# Side-chain substitutions in a minibinder against a Halomonas PAAR domain

The target was a PAAR domain-containing protein from Halomonas.

Target sequence: MKIDGKSVAFVGDKVECDCTNGPHHIITGTNVVERVEKNGEKNSIARIGDKTSCGAIIKSGSNEIGIDGTGVAVDGSLTSCGGIVRVVEK

Starting binder sequence: MPLIFLRRIWMKFEDGISVDIQIYRRGDRLVIYIFDADGNLLVPKESDSPTAPVRFFNPDGRLLFILTAELIDGRLDSRASLYD

A model of the two together, with the target as the first chain:
């Protein structure tokens, strides 16, 4: 899903990082905004500060979407472990 | 009954549409306002403040999102469902 030309990230999206016990993905998001998939599945939006399965936090994103003043994770968002959020558009 | 602020959601869609969504609670109902980037009111235009659900479309008629009233963590709140 793209907003302002950026692929927005949701819980379950991949994180490319050198952390052990991979592969890694986004594990937290907010219940107040979700994407509805074509199959009816719903995924919470991830924000800056949300957590990954390797124990990192998302450090960057887009402020063109704000939820109570907090920007969202997008494709290319950096994590505190040096990882990168990767969104695959379907 | 007093109007209690709950949250603000700002979104800029890739077709240049921007929305500033401001959500309040009055008693047991939500009160929802949607503005454009210039502060012009988009929802509601000429009637009482809408309650959920609110469906928002782009100019081509494609559904962008629906706002619904939900119990989130046991409290009345809003949920925005984004559509591709």
């Amino acid at each position: 899903m793209k907003i302002d030309g950026k692929s927005v990230a949701f819980v379950g999206d991949k994180v490319e990082c050198d952390c052990t016990n991979g592969p890694h993905h986004i594990i937290t998001g907010t219940n107040v905004v979700e994407r509805v998939e074509k199959n009816g599945e719903k995924n919470s939006i991830a924000r800056i500060g949300d957590k990954t399965s390797c124990g990192a936090i998302i450090k960057s994103g887009s402020n063109e979407i704000g939820i109570d003043g907090t920007g969202v994770a997008v494709d290319g968002s950096l994590t505190s472990c040096g990882g990168i959020v990767r969104v695959v558009e379907k | 009954m007093p109007l209690i602020f709950l949250r603000r959601i700002w979104m800029k869609f890739e077709d240049g549409i921007s929305v500033d969504i401001q959500i309040y609670r009055r008693g047991d109902r939500l009160v929802i306002y949607i503005f454009d980037a210039d502060g012009n009111l988009l929802v509601p235009k000429e009637s009482d403040s809408p309650t959920a659900p609110v469906r928002f479309f782009n100019p081509d008629g494609r559904l962008l999102f629906i706002l619904t009233a939900e119990l989130i963590d046991g409290r009345l709140d809003s949920r925005a469902s984004l559509y591709d």

All structures and binding effects described here came from calculation rather than experiment.

## 1. Arg8 to Lys

Binder Arg8, in strand 1, hydrogen-bonded through its backbone to target Asp68. Changing it to Lys left predicted affinity essentially unchanged, and the starting design remained the baseline. Lys kept the same bonds, probably because they did not involve the side chain.

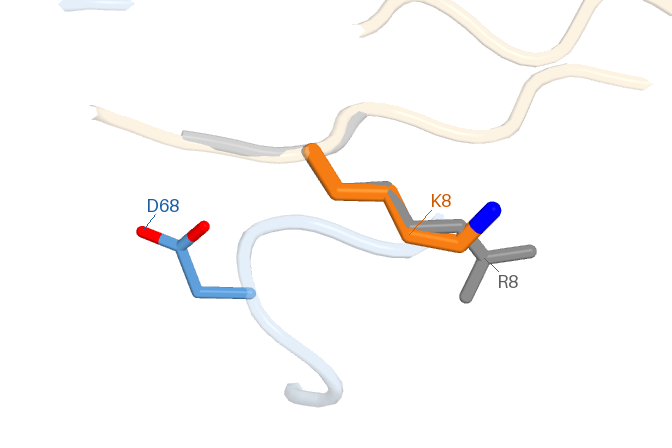
Arg8 to Lys beside target Asp68, with the old side chain gray, the new one orange and target residues blue. The close-ups each come from a single predicted structure, whose polar contacts are dashed; the text follows the consensus of the predictions, so the two can differ.

## 2. Arg8 to Asn, Pro44 to Glu, Ala80 to Leu, Ser81 to Leu

In binder strand 7, Ala80 paired its backbone with target Val32 and Glu34 and rested on Val33, while Ser81 grazed Glu34 and Val36. Binder Arg8 bonded to target Asp68, and Pro44 had no steady contact.

Predicted affinity increased, making this candidate the baseline. Asn8 and Leu80 preserved their predecessors' contacts, and Leu81 packed against target Val36 and Lys42. The added nonpolar contact may have outweighed losses such as binder Arg7's salt bridge to target Asp68, but no substitution was tested alone.

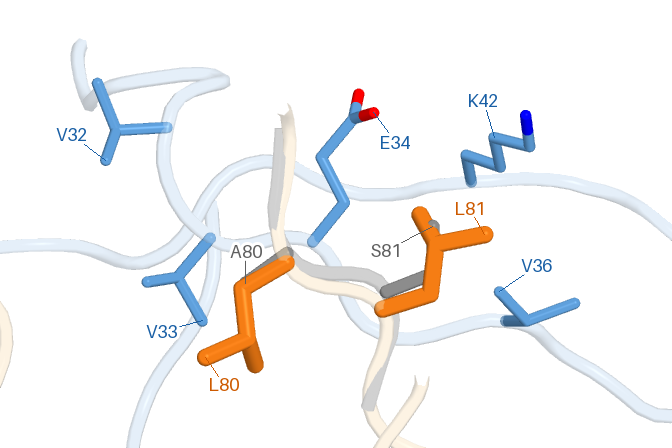
Ala80 to Leu and Ser81 to Leu, with target Val32, Val33, Glu34, Val36 and Lys42.

## 3. Arg7 to Glu, Met11 to Lys, Leu80 to Gly

Binder Arg7, Met11 and Leu80 lay against target Val32, Ile65 and Val33, respectively. The calculation strongly disfavored this candidate and found no reliable binding arrangement. Possible causes included an acid near target Asp68, a charge against Ile65, and a flexible glycine in a pairing strand.

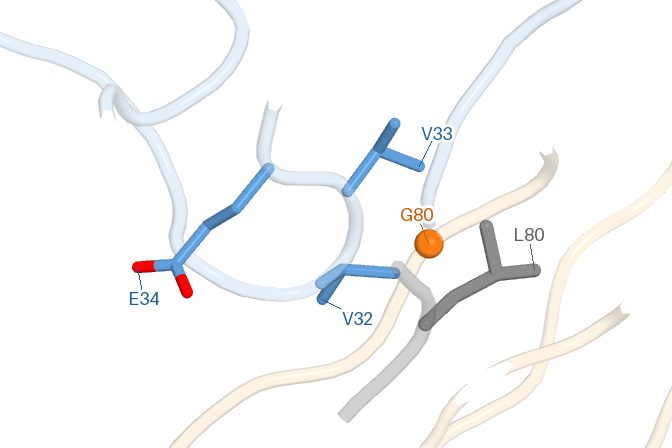
Leu80 to Gly, with target Val32, Val33 and Glu34.

## 4. Phe5 to Leu, Asn8 to Asp, Ile9 to His

In binder strand 1, Phe5 brushed target Asp68, Asn8 bonded to it, and Ile9 covered target Val32 and Val33. The candidate performed about as well as the baseline in silico and was not retained.

His9 lay against target Ile67 and Asp68, bonding to the latter's backbone, and Asp8 paired with Asp68 and Gly69. These gains may have offset losses that included binder Met11's contact with target Ile65.

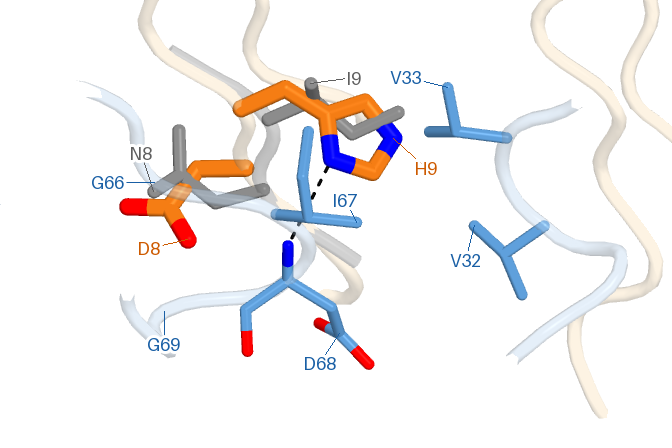
Ile9 to His and Asn8 to Asp, with target Val32, Val33, Ile67, Asp68 and Gly69.

## 5. Phe13 to Arg

Binder Phe13, in strand 1, made only glancing contact with target Ile3 and Asp4. With Arg there, predicted affinity decreased sharply. Arg13 merely skimmed Asp4, and binder Ile9 moved from target Val33 to Ile67. These small changes did not explain so large a loss, though a charge may be poorly suited to the surroundings of Ile3.

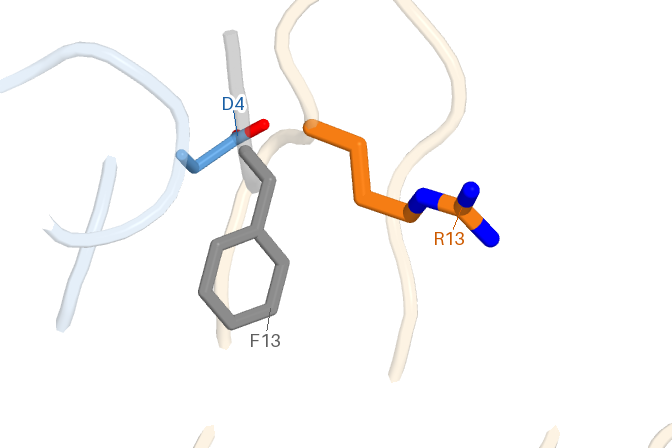
Phe13 to Arg near target Asp4, with the old binder laid onto the new pose.

## 6. Arg62 to Lys

Arg62 sat in a binder loop without lasting target contact. The Lys variant was a poorer predicted binder despite keeping the charge. Lys62 also stayed clear of the target, so the contacts offered no explanation.

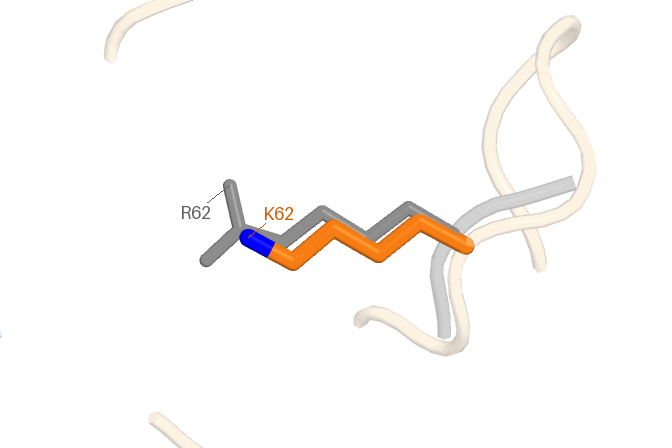
Arg62 to Lys, with no target residue close enough to draw.

## 7. Ile9 to Met, Phe13 to Tyr, Asp84 to Asn

Binder Ile9 covered target Val32 and Val33, and Phe13 lightly touched Ile3 and Asp4. The binder's terminal Asp84 rested on target Met1, close to the similarly charged Glu37.

This candidate underperformed by a wide margin in silico. Met9 exchanged target Val33 for Ile67, Tyr13 packed against Ile3, and Asn84 left Met1 for Arg35. Any benefit from removing charge repulsion was apparently outweighed, though the cause could not be singled out.

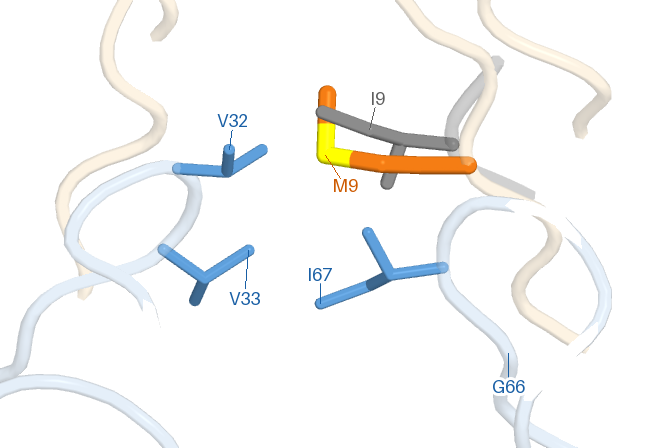
Ile9 to Met, with target Val32, Val33, Gly66 and Ile67.

## 8. Leu6 to Ala, Glu14 to Arg, Arg79 to Tyr, Tyr83 to Trp

Binder Leu6 grazed target Asp68, while loop residue Glu14 touched target Asp4 and bonded to the Gly5 backbone. In strand 7, Arg79 hydrogen-bonded to target Asn31, and Tyr83 leaned on target Val36.

Predicted affinity decreased steeply, and the complex could not be modelled with confidence. Disturbing polar contacts in both binding segments at once may have been responsible.

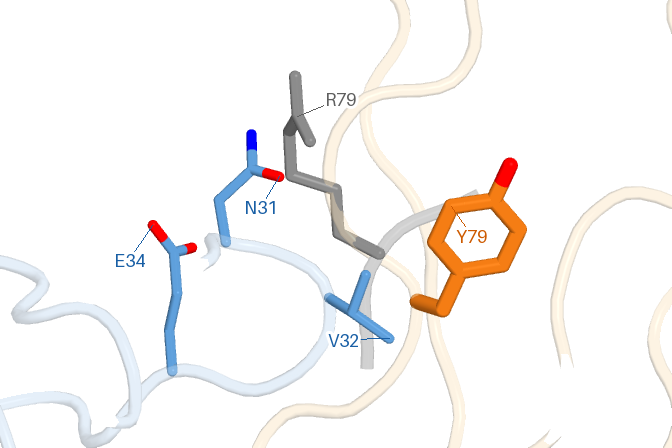
Arg79 to Tyr, with target Asn31, Val32 and Glu34.

## 9. Ile9 to Val, Met11 to Ser, Tyr83 to Leu

All three binder residues met nonpolar target groups: Ile9 at Val32 and Val33, Met11 at Ile65, and Tyr83 at Val36. The candidate was a much poorer predicted binder, with no dependable placement on the target. Each replacement was smaller, so together they plausibly buried too little hydrophobic surface.

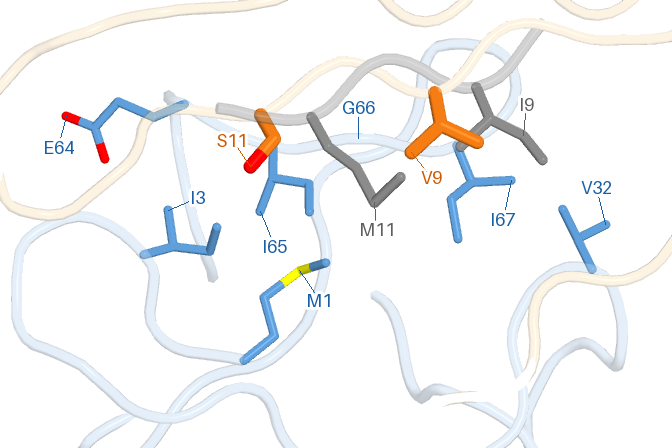
Ile9 to Val and Met11 to Ser, with target residues including Ile3, Val32, Ile65 and Ile67.

## 10. Ile17 to Thr, Pro53 to Arg, Phe57 to Tyr

Binder Ile17, in strand 2, and Pro53 and Phe57, in strand 5, had no persistent target contacts. The calculation favored this candidate, which became the baseline.

The new residues likewise stayed off the target. Elsewhere, binder Arg7 regained its salt bridge with target Asp68 and Glu14 reached target Lys2, while Ile9 left target Val33 and Arg79 left Asn31. The benefit was presumably indirect, perhaps acting through the binder's fold.

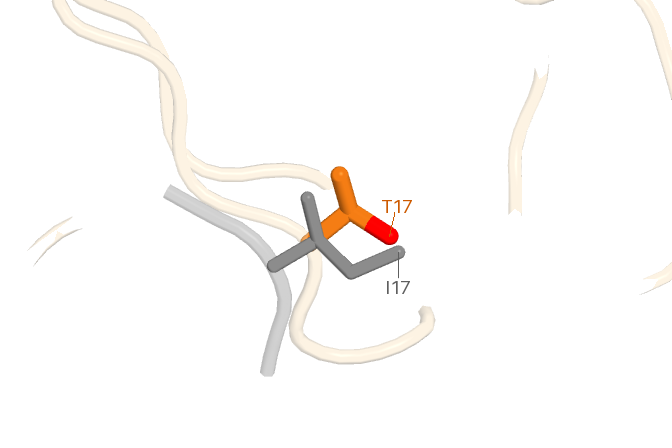
Ile17 to Thr, with no target residue within drawing range.

## 11. Arg7 to Ser

Binder Arg7 packed against target Val32 and formed a salt bridge with Asp68. Shortening it to Ser caused a large decrease in predicted affinity. Ser7 hydrogen-bonded to Asp68 but supplied neither the charge pairing nor the Val32 contact, and binder Lys12 slipped off target Glu64. Arginine's length and charge therefore probably both mattered.

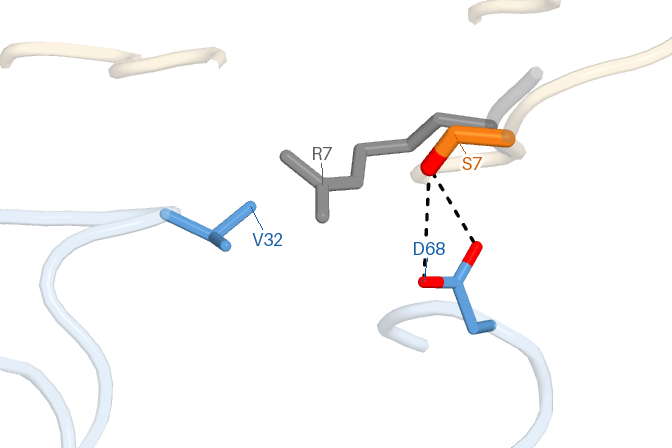
Arg7 to Ser, with target Val32 and Asp68.

## 12. Ile9 to Val, Leu81 to Lys, Asp84 to Glu

Binder Ile9 rested on target Val32, Leu81 lay across Val36 and Lys42, and Asp84 just reached Met1. This combination was heavily disfavored by the calculation.

Val9 made only faint contacts, and Lys81 placed a positive charge beside target Lys42. Although Glu84 packed against target Met1, binder Leu82 lost its backbone pairing with target Val36, and Tyr83 lost contact with it. Repulsion and looser packing were likely contributors.

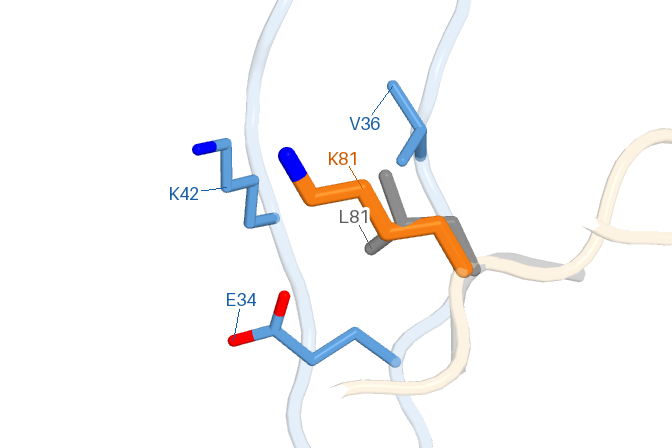
Leu81 to Lys, with target Glu34, Val36 and Lys42.

## 13. Leu63 to Phe

Leu63 occupied a binder loop and had no stable target contact. The Phe variant outperformed the baseline in silico and replaced it. Phe63 did not engage the target either, and binder Leu81 lost contact with target Lys42. The interface thus did not account for the gain, which may have reflected packing within the binder.

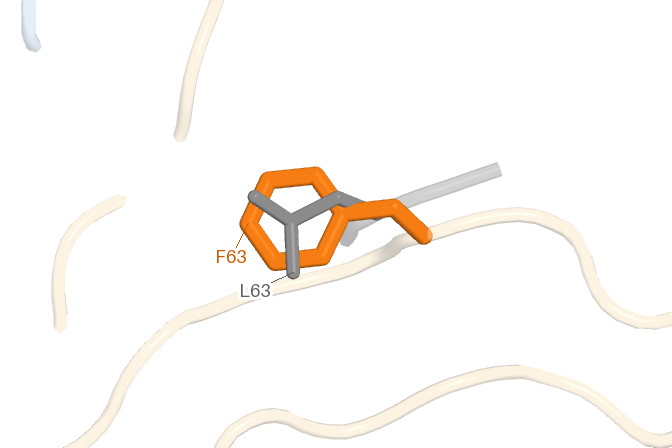
Leu63 to Phe, with no target residue near enough to show.

## 14. Asn8 to Ile, Phe13 to Met, Leu81 to Ala, Asp84 to Asn

Binder Asn8 bonded to target Asp68, Phe13 now packed against Ile3, and Leu81 against Val36. Binder Asp84 touched target Met1 and paired its backbone with Val36.

Predicted affinity decreased. Ile8 kept the backbone bonds, but Met13 and Asn84 lost steady contact, Ala81 only grazed the target, and binder Lys12 lost its salt bridge to target Asp4. Thinner contact in both segments was the probable cause.

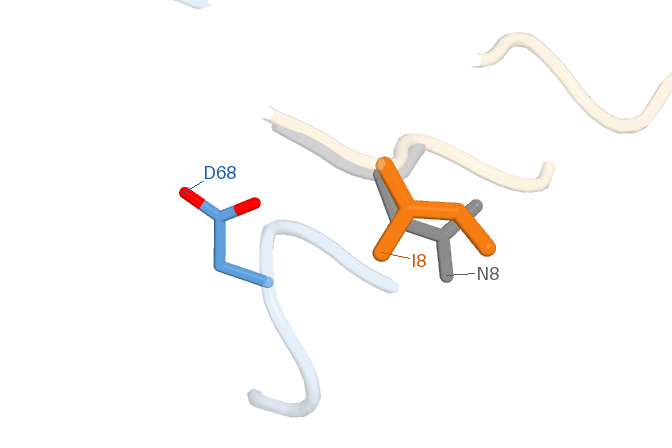
Asn8 to Ile beside target Asp68.

## 15. Trp10 to Arg, Lys45 to Glu, Phe63 to Leu

Binder Trp10, in strand 1, covered target Ile65 and Gly66 and paired its backbone with Gly66. Lys45 and Phe63 had no steady target contacts. The candidate underperformed in silico.

Arg10 kept the pairing and bonded to the backbone of target Asn63, but both it and binder Met11 lacked packing against Ile65. Binder Lys12's bridge to target Asp4 also disappeared. These losses may have contributed, as may undoing the favorable Phe63 substitution.

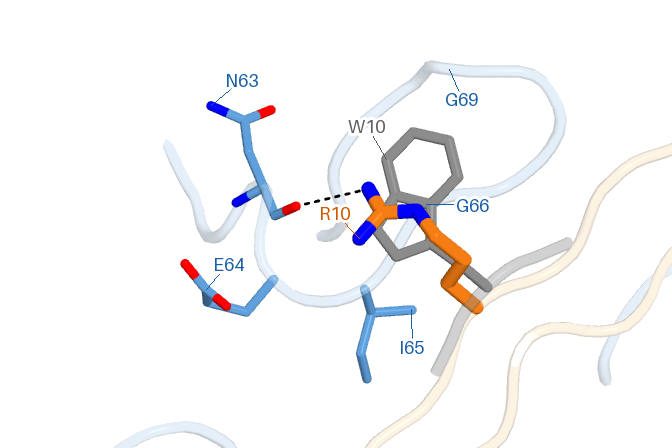
Trp10 to Arg, with target Asn63, Glu64, Ile65 and Gly66.

## 16. Trp10 to Tyr, Ser18 to Val, Thr51 to Arg, Glu70 to Arg

Of these binder residues, only Trp10 consistently touched the target, at Ile65 and Gly66. The calculation showed no clear preference, so the baseline stood. Tyr10 kept the Gly66 backbone pairing and leaned on target Glu64, suggesting that another aromatic ring could serve. Binder Arg79 lost its salt bridge to target Glu34 without an evident net cost.

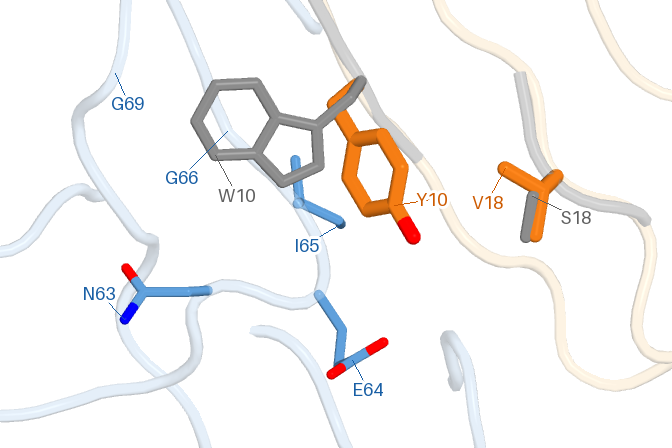
Trp10 to Tyr and Ser18 to Val, with target Asn63, Glu64, Ile65 and Gly66.

## 17. Asn8 to Ala, Ile9 to Ala, Lys12 to Gln, Glu14 to Lys

Binder Asn8 bonded to target Asp68, and Ile9 touched Val32. Binder Lys12 formed a salt bridge with target Asp4 and paired with the Glu64 backbone, while Glu14 contacted target Lys2, Asp4 and Gly5.

The result was a poorer predicted binder, and its position shifted. Binder Gln12 now paired with target Lys2 and Trp10 with Asp4, Lys14 grazed Glu89, and Arg7 left Val32 and Asp68. Losing charge complementarity and packing together probably let strand 1 settle elsewhere.

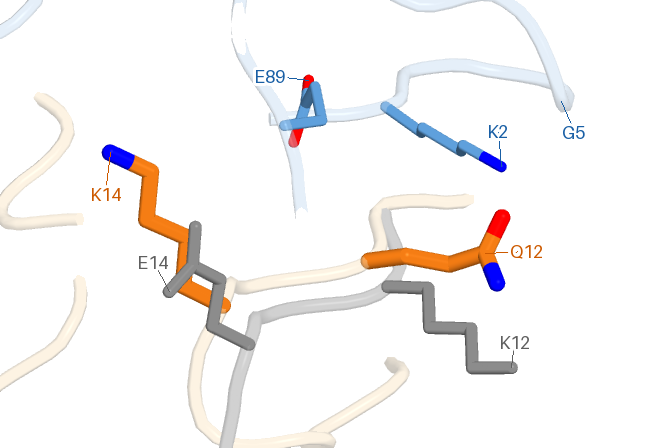
Lys12 to Gln and Glu14 to Lys near target Lys2, Gly5 and Glu89, with the old binder laid onto the new pose.

## Final design and target preferences

Candidate 13 was the best overall and a far better predicted binder than the starting design, with a confidently modelled interface. It carried Asn8, Thr17, Glu44, Arg53, Tyr57, Phe63, Leu80 and Leu81.

Final binder sequence: MPLIFLRNIWMKFEDGTSVDIQIYRRGDRLVIYIFDADGNLLVEKESDSPTARVRFYNPDGRFLFILTAELIDGRLDSRLLLYD

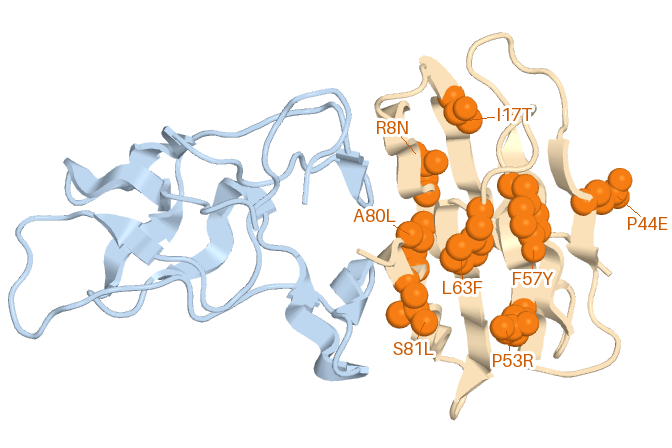
The final complex, with the target pale blue, the binder pale orange and side chains that differ from the start as orange spheres.

The predictions favored two binder strands pairing with the target's backbone: strand 1 along Glu64, Gly66 and Asp68, and strand 7 along Val32, Glu34 and Val36. Single substitutions gave the clearest support to binder Arg7, a long cation reaching target Val32 and Asp68, and to Phe13, a nonpolar ring beside target Ile3. Position 8 bonded through its backbone and accepted varied side chains. Away from the interface, Arg62 and Phe63 were preferred for unresolved reasons.

Combined substitutions suggested keeping bulky nonpolar binder residues at 9, 11 and 80 to 83, against target Val32, Val33, Val36 and Ile65, although His9 was tolerated in one combination. They also pointed to an aromatic residue at 10, and to Lys12 and Glu14 near target Asp4 and Lys2. The predictions argued against shortening Arg7, placing Arg at 13 and, less certainly, shrinking the nonpolar side chains or putting a positive charge at 81 beside target Lys42.